# Reshaping an antibody interface against a META domain protein

The target was a META domain-containing protein from Roseibium, and the sequence shown may be just one of its domains.

Target: MRIVRERWKAVCGGIALCAALVSGQADRAAGQDVPAGLVAVWRVEAISGEPVDPGIGASLEFEGSGTVDGSGGCNSLFGPYSNEDGFRIGPLAVTRKACPPNVLTQEQALLKAISAVRDFRLDSDNQLLVLMNGTGDEVVRLSAGK

Starting antibody Fv: VH: QVQLVQSGAEVKKPGSSVKVSCKASGGTFYNAIVSWVRQAPGQGLEWMGWINPLVDYTNYAQKFQGRVIITADESSNTAYMELNSLKSEDTAVYYCAKTPLVRQDESDKYFLLASEIWGQGTMVTVSS VL: DIVLTQTPLSLPVSLGDQASISCRSSQSLLHSNGNTYLHWYLQKPGQSPKLLIYKVSNRASGVPDRFSGSGSGTDFTLKISRVEAEDLGVYFCSQSSPFTPGTFGAGTKLELK

Predicted structure:
């Protein structure tokens, strides 16, 4: 029972197009062309196939604007990401806190893995994010945060 | 004051290689990109590539891909640019530059990406 | 690659003149984070380039307020309200990006008439 109401001409697509045209303010950024499900907080679960230490909390948060923020377990991090010519993250700026060697070792492994990212895969319910290198190998696995 | 001090001028034969060094004095390359830019005589500036020393990640201009190797040694605060298979058209002044990644204020979630500090330049002459 | 087109390529002036240099980009330089990474450098004879203006309109440390930058999208301008002898040299606009090669305009030589 589909009433032609949905072709309500005011379909979301039409409204979004109008908003985009109204958003023609000269300096407004367009944002990144990524699935809405990526724009979330993600907890790191594995680096290059090796499960992380669950006592070390590492996370990434992607923003629609093309900025990623997060924690490597010790240091805060932030920087750009883009999906315009392949998926890329970084270069990241990182704070310089002192932490136990095992925490810093895992953090460095995460940073190296992130620098190799060229693609991503997001599952159908947006609960699993896999970041992949240029040959399609998993380099970081993340779960949706709270 | 951070200063970038480059190695001295070099004269090279075609087909050889050159490696130019760039040392940070009075500071470090932490949270910075080190860029390499060259300028042929009477010409403009040409970007060659950069390195993020924190993760040893490089980005090269397509023109130089396969001939340029950019490296960094964090312990000595020194970056290097090696250009192989030199030709006469590689005669130029080669500059290193530091591009900070650190956010400058709260309104800029991504920092300035401008080359704030430049080395003095290294003249490389390629001649038979 | 992003092409930056500077005009004019040569700008003869007298000391005390106002100077204006244009830089046009082949595509918008507005980044998705809201910043525009368009910069201006001055290279004096025999010297390395020096940063004058970053992100369109911000003066680098130690740059006199007679220098100003403006523009958005694809069209940018550097102005010098009163040219002094120390301002002579070649001006380059530049764009930067974390994901693509940075590029430079061809340069504008500011020189005495």
């Amino acid at each position: 029972m589909r009433i032609v109401r949905e072709r309500w001409k005011a379909v979301c697509g039409g409204i979004a197009l109008c908003a985009a045209l109204v958003s023609g303010q000269a300096d407004r950024a367009a944002g990144q062309d990524v699935p809405a499900g990526l724009v979330a907080v993600w907890r790191v679960e594995a680096i290059s196939g090796e499960p992380v230490d669950p006592g070390i909390g590492a996370s990434l948060e992607f923003e629609g604007s093309g900025t990623v923020d997060g924690s490597g377990g010790c240091n805060s991090l932030f920087g750009p990401y883009s999906n315009e010519d392949g998926f890329r993250i970084g270069p990241l700026a990182v704070t310089r806190k002192a932490c136990p060697p095992n925490v810093l070792t895992q953090e460095q492994a995460l940073l190296k893995a992130i620098s190799a990212v060229r693609d991503f895969r997001l599952d159908s319910d947006n609960q699993l994010l896999v970041l992949m290198n240029g040959t399609g190998d998993e380099v970081v696995r993340l779960s949706a945060g709270k | 004051q951070v200063q970038l001090v480059q190695s001295g001028a070099e004269v090279k034969k075609p087909g050889s290689s050159v490696k130019v060094s760039c040392k940070a004095s009075g500071g470090t390359f932490y949270n910075a990109i080190v860029s390499w830019v060259r300028q042929a005589p009477g010409q403009g500036l040409e970007w060659m590539g950069w390195i993020n020393p924190l993760v040893d990640y490089t980005n090269y201009a397509q023109k130089f891909q396969g001939r340029v190797i950019i490296t960094a040694d964090e312990s000595s605060n020194t970056a290097y640019m090696e250009l192989n298979s030199l030709k006469s058209e590689d005669t130029a002044v080669y500059y290193c530059a530091k591009t900070p990644l650190v956010r400058q204020d709260e309104s800029d979630k991504y920092f300035l990406l401008a080359s704030e500090i430049w080395g003095q330049g290294t003249m490389v002459t390629v001649s038979s | 690659d992003i092409v930056l087109t500077q005009t004019p390529l040569s700008l003869p002036v007298s000391l005390g003149d106002q100077a204006s240099i244009s830089c046009r980009s082949s595509q918008s330089l507005l980044h998705s984070n809201g910043n525009t990474y368009l910069h201006w450098y001055l290279q004096k004879p025999g010297q390395s380039p020096k940063l004058l203006i970053y992100k369109v309109s911000n003066r680098a440390s130690g740059v006199p307020d007679r220098f100003s930058g403006s523009g958005s999208g694809t069209d940018f301008t550097l102005k010098i309200s009163r040219v002094e002898a120390e301002d002579l040299g070649v001006y380059f606009c530049s764009q930067s990006s974390p994901f693509t090669p940075g590029t430079f305009g061809a340069g504008t030589k500011l020189e005495l008439k």

The site spanned a loop running through Pro91, Val94 and Arg96, strand residues including Phe78 and Pro80, and a helix bearing Gln108, Leu111, Lys112 and Ser115. Numbering is sequential along each chain. Antibody residues are labelled heavy-chain or light-chain, and unlabelled residues belong to the target.

All structures and binding outcomes here were computed from modelled complexes, not measured. Each variant was built on the current lead, initially the starting antibody, and compared with it.

## Heavy-chain V102T

Heavy-chain Val102, in CDR-H3, had no consistent contact with the target. Swapping it for the similarly shaped but polar threonine left predicted binding about the same, so the lead was unchanged. The threonine touched Phe78 and heavy-chain Phe111 reached Pro80, but heavy-chain Ile33 left Pro91. These differences may have cancelled out.

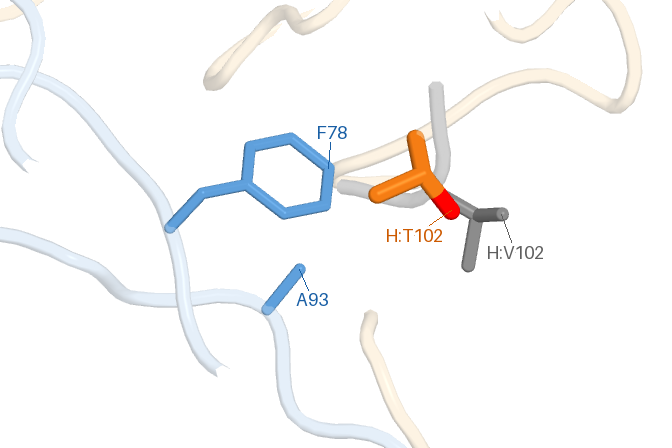
Heavy-chain V102T near target Phe78 and Ala93, with the old side chain gray, the new one orange and target residues blue. Each close-up shows one of several predicted models, with close polar atoms joined by dashes; only those that persist from model to model count as bonds in the text.

## Heavy-chain N31D/I33F/K109I/Y110L

In CDR-H1, heavy-chain Asn31 touched Ala93 and hydrogen-bonded to the Val94 backbone, while heavy-chain Ile33 rested on Pro91. In CDR-H3, heavy-chain Lys109 formed a salt bridge with Asp69, and heavy-chain Tyr110 lay against Gly79 and Pro80.

By the model, this variant was far less likely to bind, and it was dropped. It could not be placed reliably on the target. Aspartate lacks asparagine's hydrogen-bond donor and isoleucine cannot form a salt bridge, but no individual swap could be blamed.

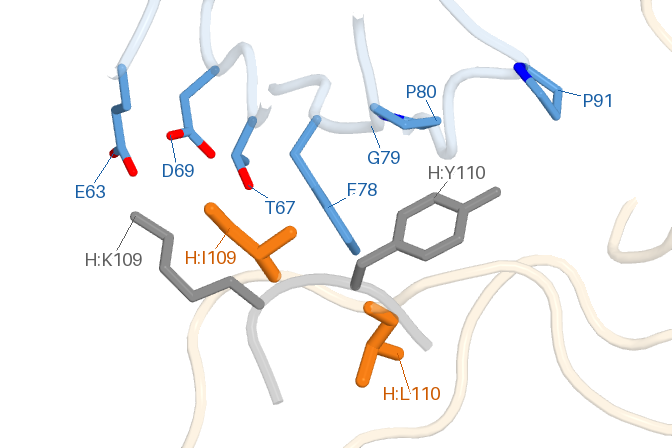
Heavy-chain K109I/Y110L laid onto the lead's pose, near target Asp69, Gly79 and Pro80.

## Heavy-chain Y30F

Heavy-chain Tyr30, in CDR-H1, leaned on Arg96 and hydrogen-bonded to the backbone of Val94 and Thr95. Removing its hydroxyl made no real difference to predicted binding, and the tyrosine stayed. Phenylalanine gave up the hydrogen bonds but lay against Val94 and Arg96, suggesting that the ring mattered more than the hydroxyl.

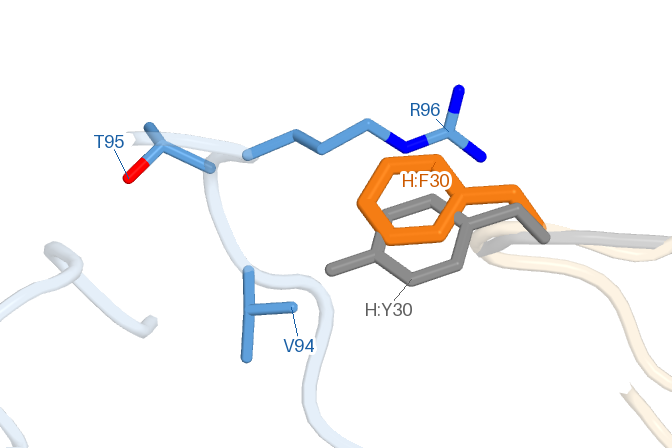
Heavy-chain Y30F beside target Val94, Thr95 and Arg96.

## Heavy-chain Y30F/L54Y/V55L/R103Q

Here Y30F was joined by swaps in CDR-H2 and CDR-H3. Heavy-chain Leu54 touched Val94, and heavy-chain Val55 nestled against Leu111, Lys112 and Ser115. Their backbones hydrogen-bonded to Gln108 and Lys112, respectively. Heavy-chain Arg103 rested on Phe78.

The variant came out behind in the prediction and was set aside. The new tyrosine still reached Val94 and Gln108, but the leucine kept only Leu111, the glutamine made no lasting contact, and heavy-chain Tyr57 left Arg118. Since Y30F alone was neutral, the other swaps probably caused the decline, perhaps by loosening the hold on the helix.

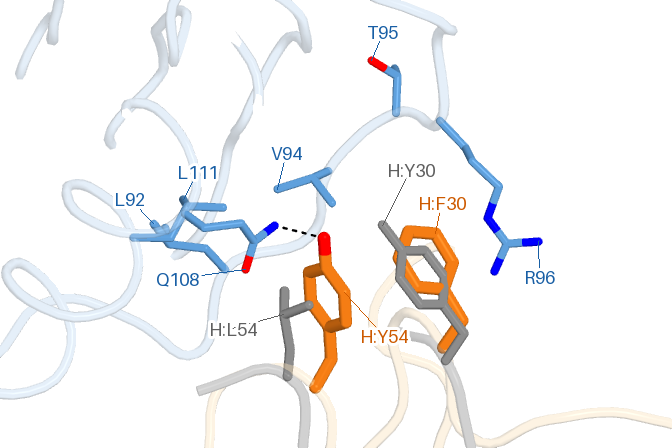
Heavy-chain Y30F/L54Y near target Val94, Arg96 and Gln108.

## Heavy-chain Y57D/V102T/Q104L/L113I

Heavy-chain Tyr57, in CDR-H2, touched Ser115 and Arg118 and hydrogen-bonded to the latter. In CDR-H3, heavy-chain Val102, Gln104 and Leu113 had no steady partners on the target.

Predicted binding was stronger, and this variant became the current lead. The aspartate touched only Ser115, with no salt bridge to Arg118, and the new CDR-H3 residues made no persistent contacts. The antibody shifted, however, bringing heavy-chain Phe111 against Gly79 and Pro80 and letting light-chain His31 hydrogen-bond to Ser82. The benefit may have come from this repositioning, though no single swap could be credited.

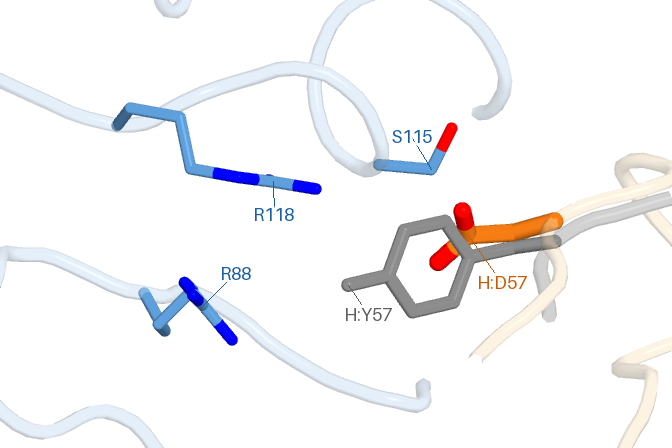
Heavy-chain Y57D near target Ser115 and Arg118.

## Heavy-chain L54M

Heavy-chain Leu54 linked the target's loop and helix through Val94 and Gln108. With methionine there, the antibody was predicted to bind more weakly, so leucine was retained. The methionine touched Arg96 instead, the pose moved, and heavy-chain Val55 lost Lys112. New contacts formed at Pro91 and Leu92, but apparently did not compensate. The flexible, unbranched side chain may have seated the loop less securely.

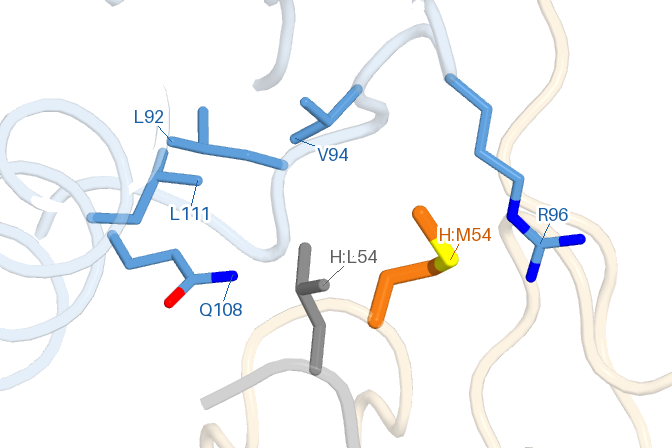
Heavy-chain L54M among target Val94, Arg96 and Gln108.

## Heavy-chain N52Q

Heavy-chain Asn52, in CDR-H2, only grazed Pro91. The glutamine variant came out ahead in the prediction and took over as the current lead. Its side chain settled against Pro91 and hydrogen-bonded to the Leu92 backbone, while heavy-chain Tyr30 traded its hydrogen bond to Val94 for packing. The extra methylene probably brought the amide within reach of the target's main chain.

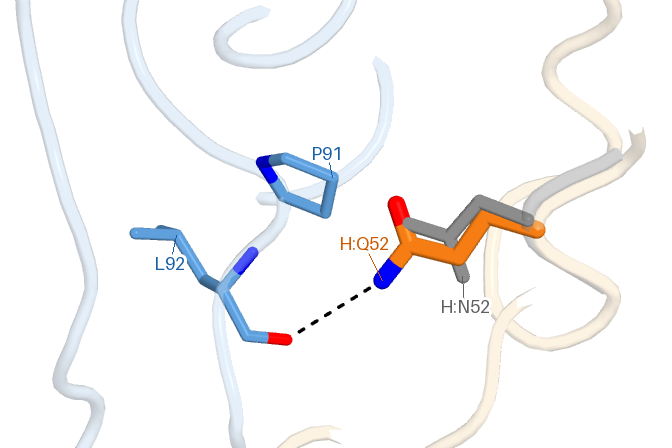
Heavy-chain N52Q beside target Pro91 and Leu92.

## Heavy-chain N31W

Heavy-chain Asn31 still touched Ala93 and hydrogen-bonded to the Val94 backbone. Tryptophan made predicted binding much weaker and was not kept. It lay against Arg96 in a shifted pose, and neighbouring heavy-chain Tyr30 lost its contacts with Val94, Thr95 and Arg96. The indole was probably too bulky for a position so close to the target backbone.

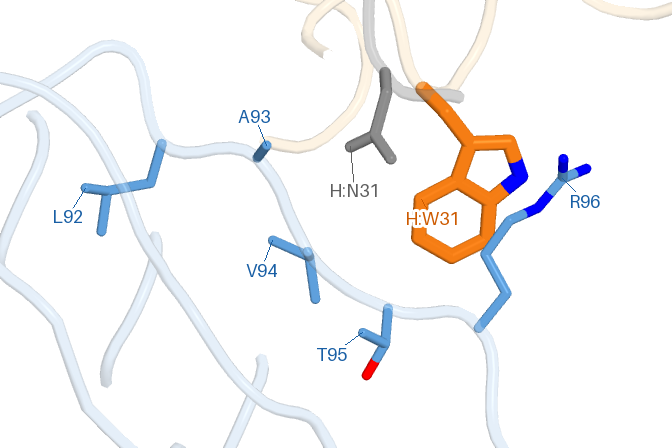
Heavy-chain N31W along target Ala93, Val94, Thr95 and Arg96.

## Heavy-chain Q52V

Heavy-chain Gln52, which contacted Pro91 and the Leu92 backbone, was swapped for valine. The variant scored far below the current lead in the prediction, so glutamine remained. Valine still touched Pro91, but its side chain could not hydrogen-bond. The pose shifted, and contacts with Val94, Lys112 and Gly31 were lost elsewhere. Together with N52Q, this suggested that the position needed both length and a polar tip.

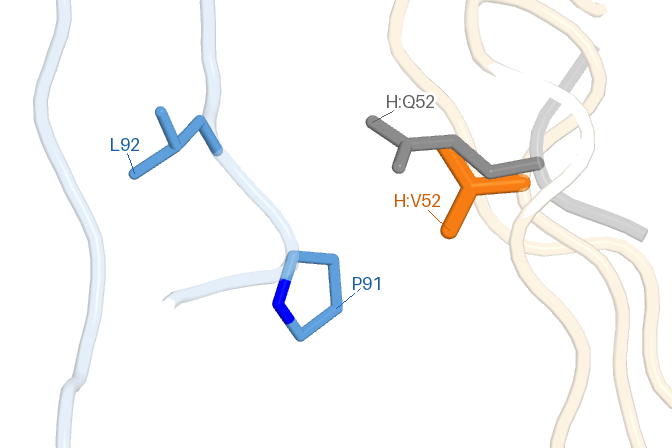
Heavy-chain Q52V beside target Pro91 and Leu92.

## Heavy-chain N31W/V55E/R103I/Y110M

Heavy-chain Asn31 held Ala93 and Val94, heavy-chain Val55 sat against the helix, and heavy-chain Arg103 touched Phe78. Heavy-chain Tyr110 no longer had a regular contact in the current lead.

This combination was much less likely to bind, by the model, and was discarded. No trustworthy pose emerged. N31W had caused a large predicted drop alone and might have sufficed, although a charge beside hydrophobic Leu111 could have added to the cost.

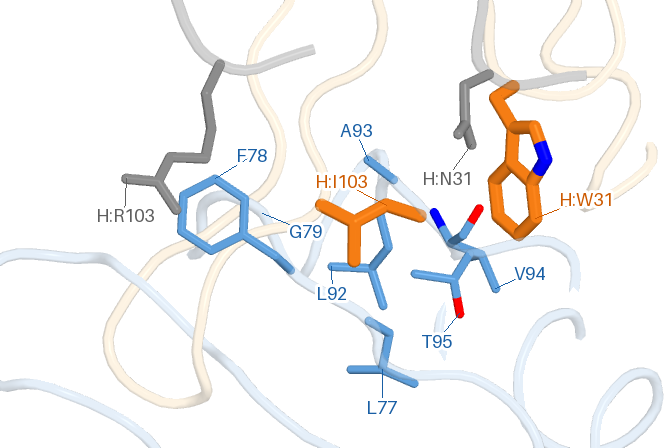
Heavy-chain N31W/R103I laid onto the lead's pose, near target Phe78, Ala93 and Val94.

## Heavy-chain Y30L/I33R/Y110F with light-chain F99W

Heavy-chain Tyr30 contacted Val94, Thr95 and Arg96, heavy-chain Ile33 touched Pro91, and heavy-chain Tyr110 had no stable partner. Light-chain Phe99, in CDR-L3, covered Pro80, Tyr81 and Ser82.

Predicted binding was weaker, and the lead stood. The tryptophan added contact with Arg88 and a hydrogen bond to the Gly90 backbone, while the new phenylalanine brushed Thr67 and Pro80. However, the leucine kept only Arg96, and the arginine put a charge beside nonpolar Pro91. These CDR-H1 changes may have outweighed any gain, but the swaps were not tested separately.

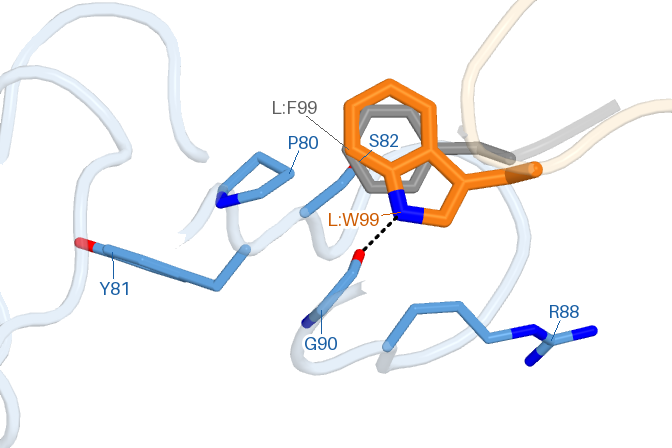
Light-chain F99W near target Pro80, Tyr81, Ser82, Arg88 and Gly90.

## Light-chain P98V

Light-chain Pro98, in CDR-L3, rested against Pro80. The valine variant was predicted to bind more weakly and was not carried forward. Valine touched both Pro80 and Pro91, so the contacts did not explain the result. Proline's rigid ring may have helped hold the antibody loop in shape.

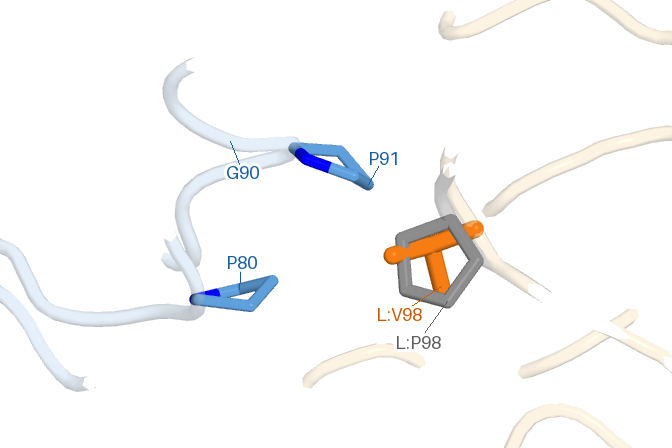
Light-chain P98V near target Pro80 and Pro91.

## Heavy-chain L54I/F111K/L112A with light-chain H31N

Heavy-chain Leu54 contacted Val94 and Gln108, heavy-chain Phe111 lay on Pro80, and heavy-chain Leu112 had no steady contact. Light-chain His31, in CDR-L1, hydrogen-bonded to Ser82 and Glu84.

This set fell behind in the prediction and was left out. Isoleucine preserved the leucine's contacts, but the lysine, alanine and asparagine did not consistently engage the target. Losing the ring on Pro80 and the histidine's hydrogen bonds was a plausible cause, though their shares could not be separated.

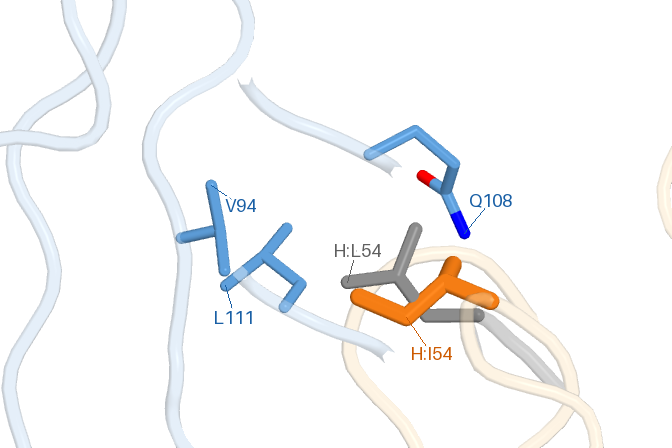
Heavy-chain L54I near target Val94, Gln108 and Leu111.

## Heavy-chain V55Y

Heavy-chain Val55 fitted against Leu111, Lys112 and Ser115, with its backbone hydrogen-bonded to Lys112. Tyrosine left the antibody far less likely to bind, by the model, and valine was kept. The tyrosine still touched Leu111 and Ser115 and gained a hydrogen bond to the Leu92 backbone, but it lost Lys112. The earlier leucine-containing variant had lost Lys112 too, suggesting that larger side chains kept this loop from closely approaching the helix.

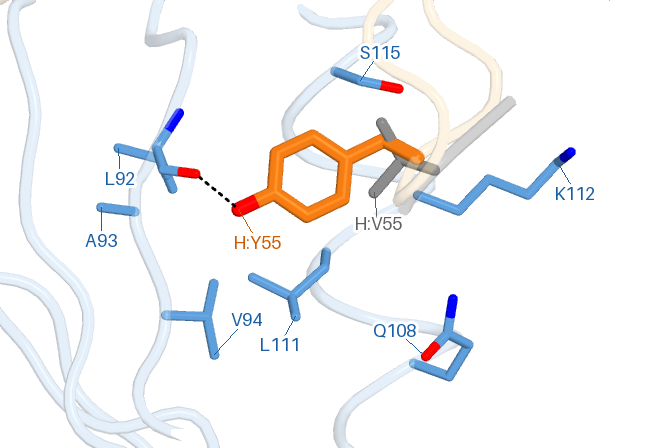
Heavy-chain V55Y among target Leu92, Leu111, Lys112 and Ser115.

## Light-chain F99V

Light-chain Phe99 spread across Pro80, Tyr81 and Ser82. With valine, the variant scored below the current lead in the prediction and was passed over. The smaller side chain touched only Arg88, and light-chain Ser32 lost its backbone hydrogen bond with Gly31. Valine probably lacked the surface area to cover the patch, which both phenylalanine and tryptophan had spanned.

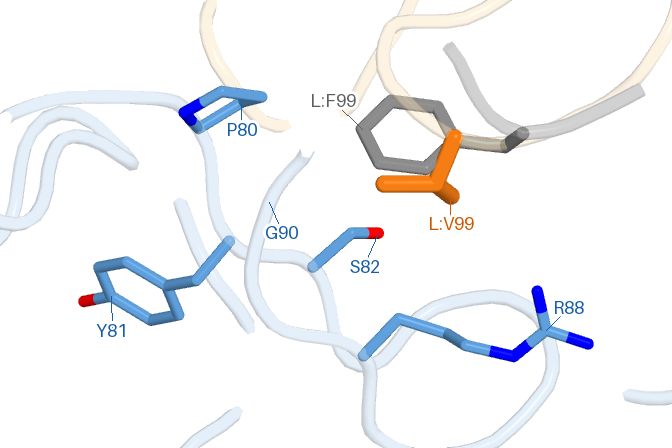
Light-chain F99V near target Pro80, Tyr81, Ser82 and Arg88.

## The final design and what the target wants

The best design carried heavy-chain N52Q/Y57D/V102T/Q104L/L113I and an unchanged light chain. It was predicted to bind much more tightly than the starting antibody, with a confidently modelled interface.

Final antibody Fv: VH: QVQLVQSGAEVKKPGSSVKVSCKASGGTFYNAIVSWVRQAPGQGLEWMGWIQPLVDDTNYAQKFQGRVIITADESSNTAYMELNSLKSEDTAVYYCAKTPLTRLDESDKYFLIASEIWGQGTMVTVSS VL: DIVLTQTPLSLPVSLGDQASISCRSSQSLLHSNGNTYLHWYLQKPGQSPKLLIYKVSNRASGVPDRFSGSGSGTDFTLKISRVEAEDLGVYFCSQSSPFTPGTFGAGTKLELK

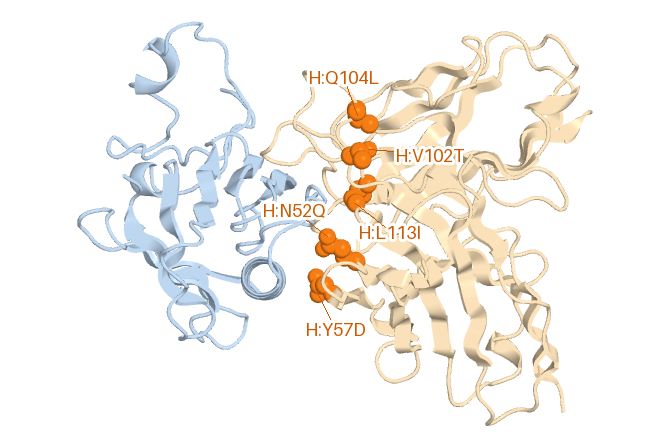
The final complex, with the target pale blue, the antibody pale orange and the side chains that differ from the start shown as orange spheres.

Along the target loop from Pro91 to Arg96, the predictions favored amides able to reach the backbone: heavy-chain Asn31 for Val94 and heavy-chain Gln52 for Leu92. Heavy-chain position 30 accepted either tyrosine or phenylalanine. Heavy-chain Ile33 and Leu101 supplied nonpolar cover for Pro91, and heavy-chain Glu74 paired with Arg96.

Toward the helix, the predictions favored branched hydrophobic residues, with leucine at heavy-chain 54 and compact valine at heavy-chain 55. Around Pro80 and Ser82, they favored an aromatic ring at light-chain 99 beside proline at light-chain 98. Heavy-chain Phe111 and light-chain His31 also appeared worth keeping, on less direct evidence.

The predictions argued against bulky rings at heavy-chain 31 and 55, a short nonpolar residue at heavy-chain 52, methionine at heavy-chain 54, and valine at light-chain 98 or 99. A new contact was not enough when it came at the expense of the fit around it.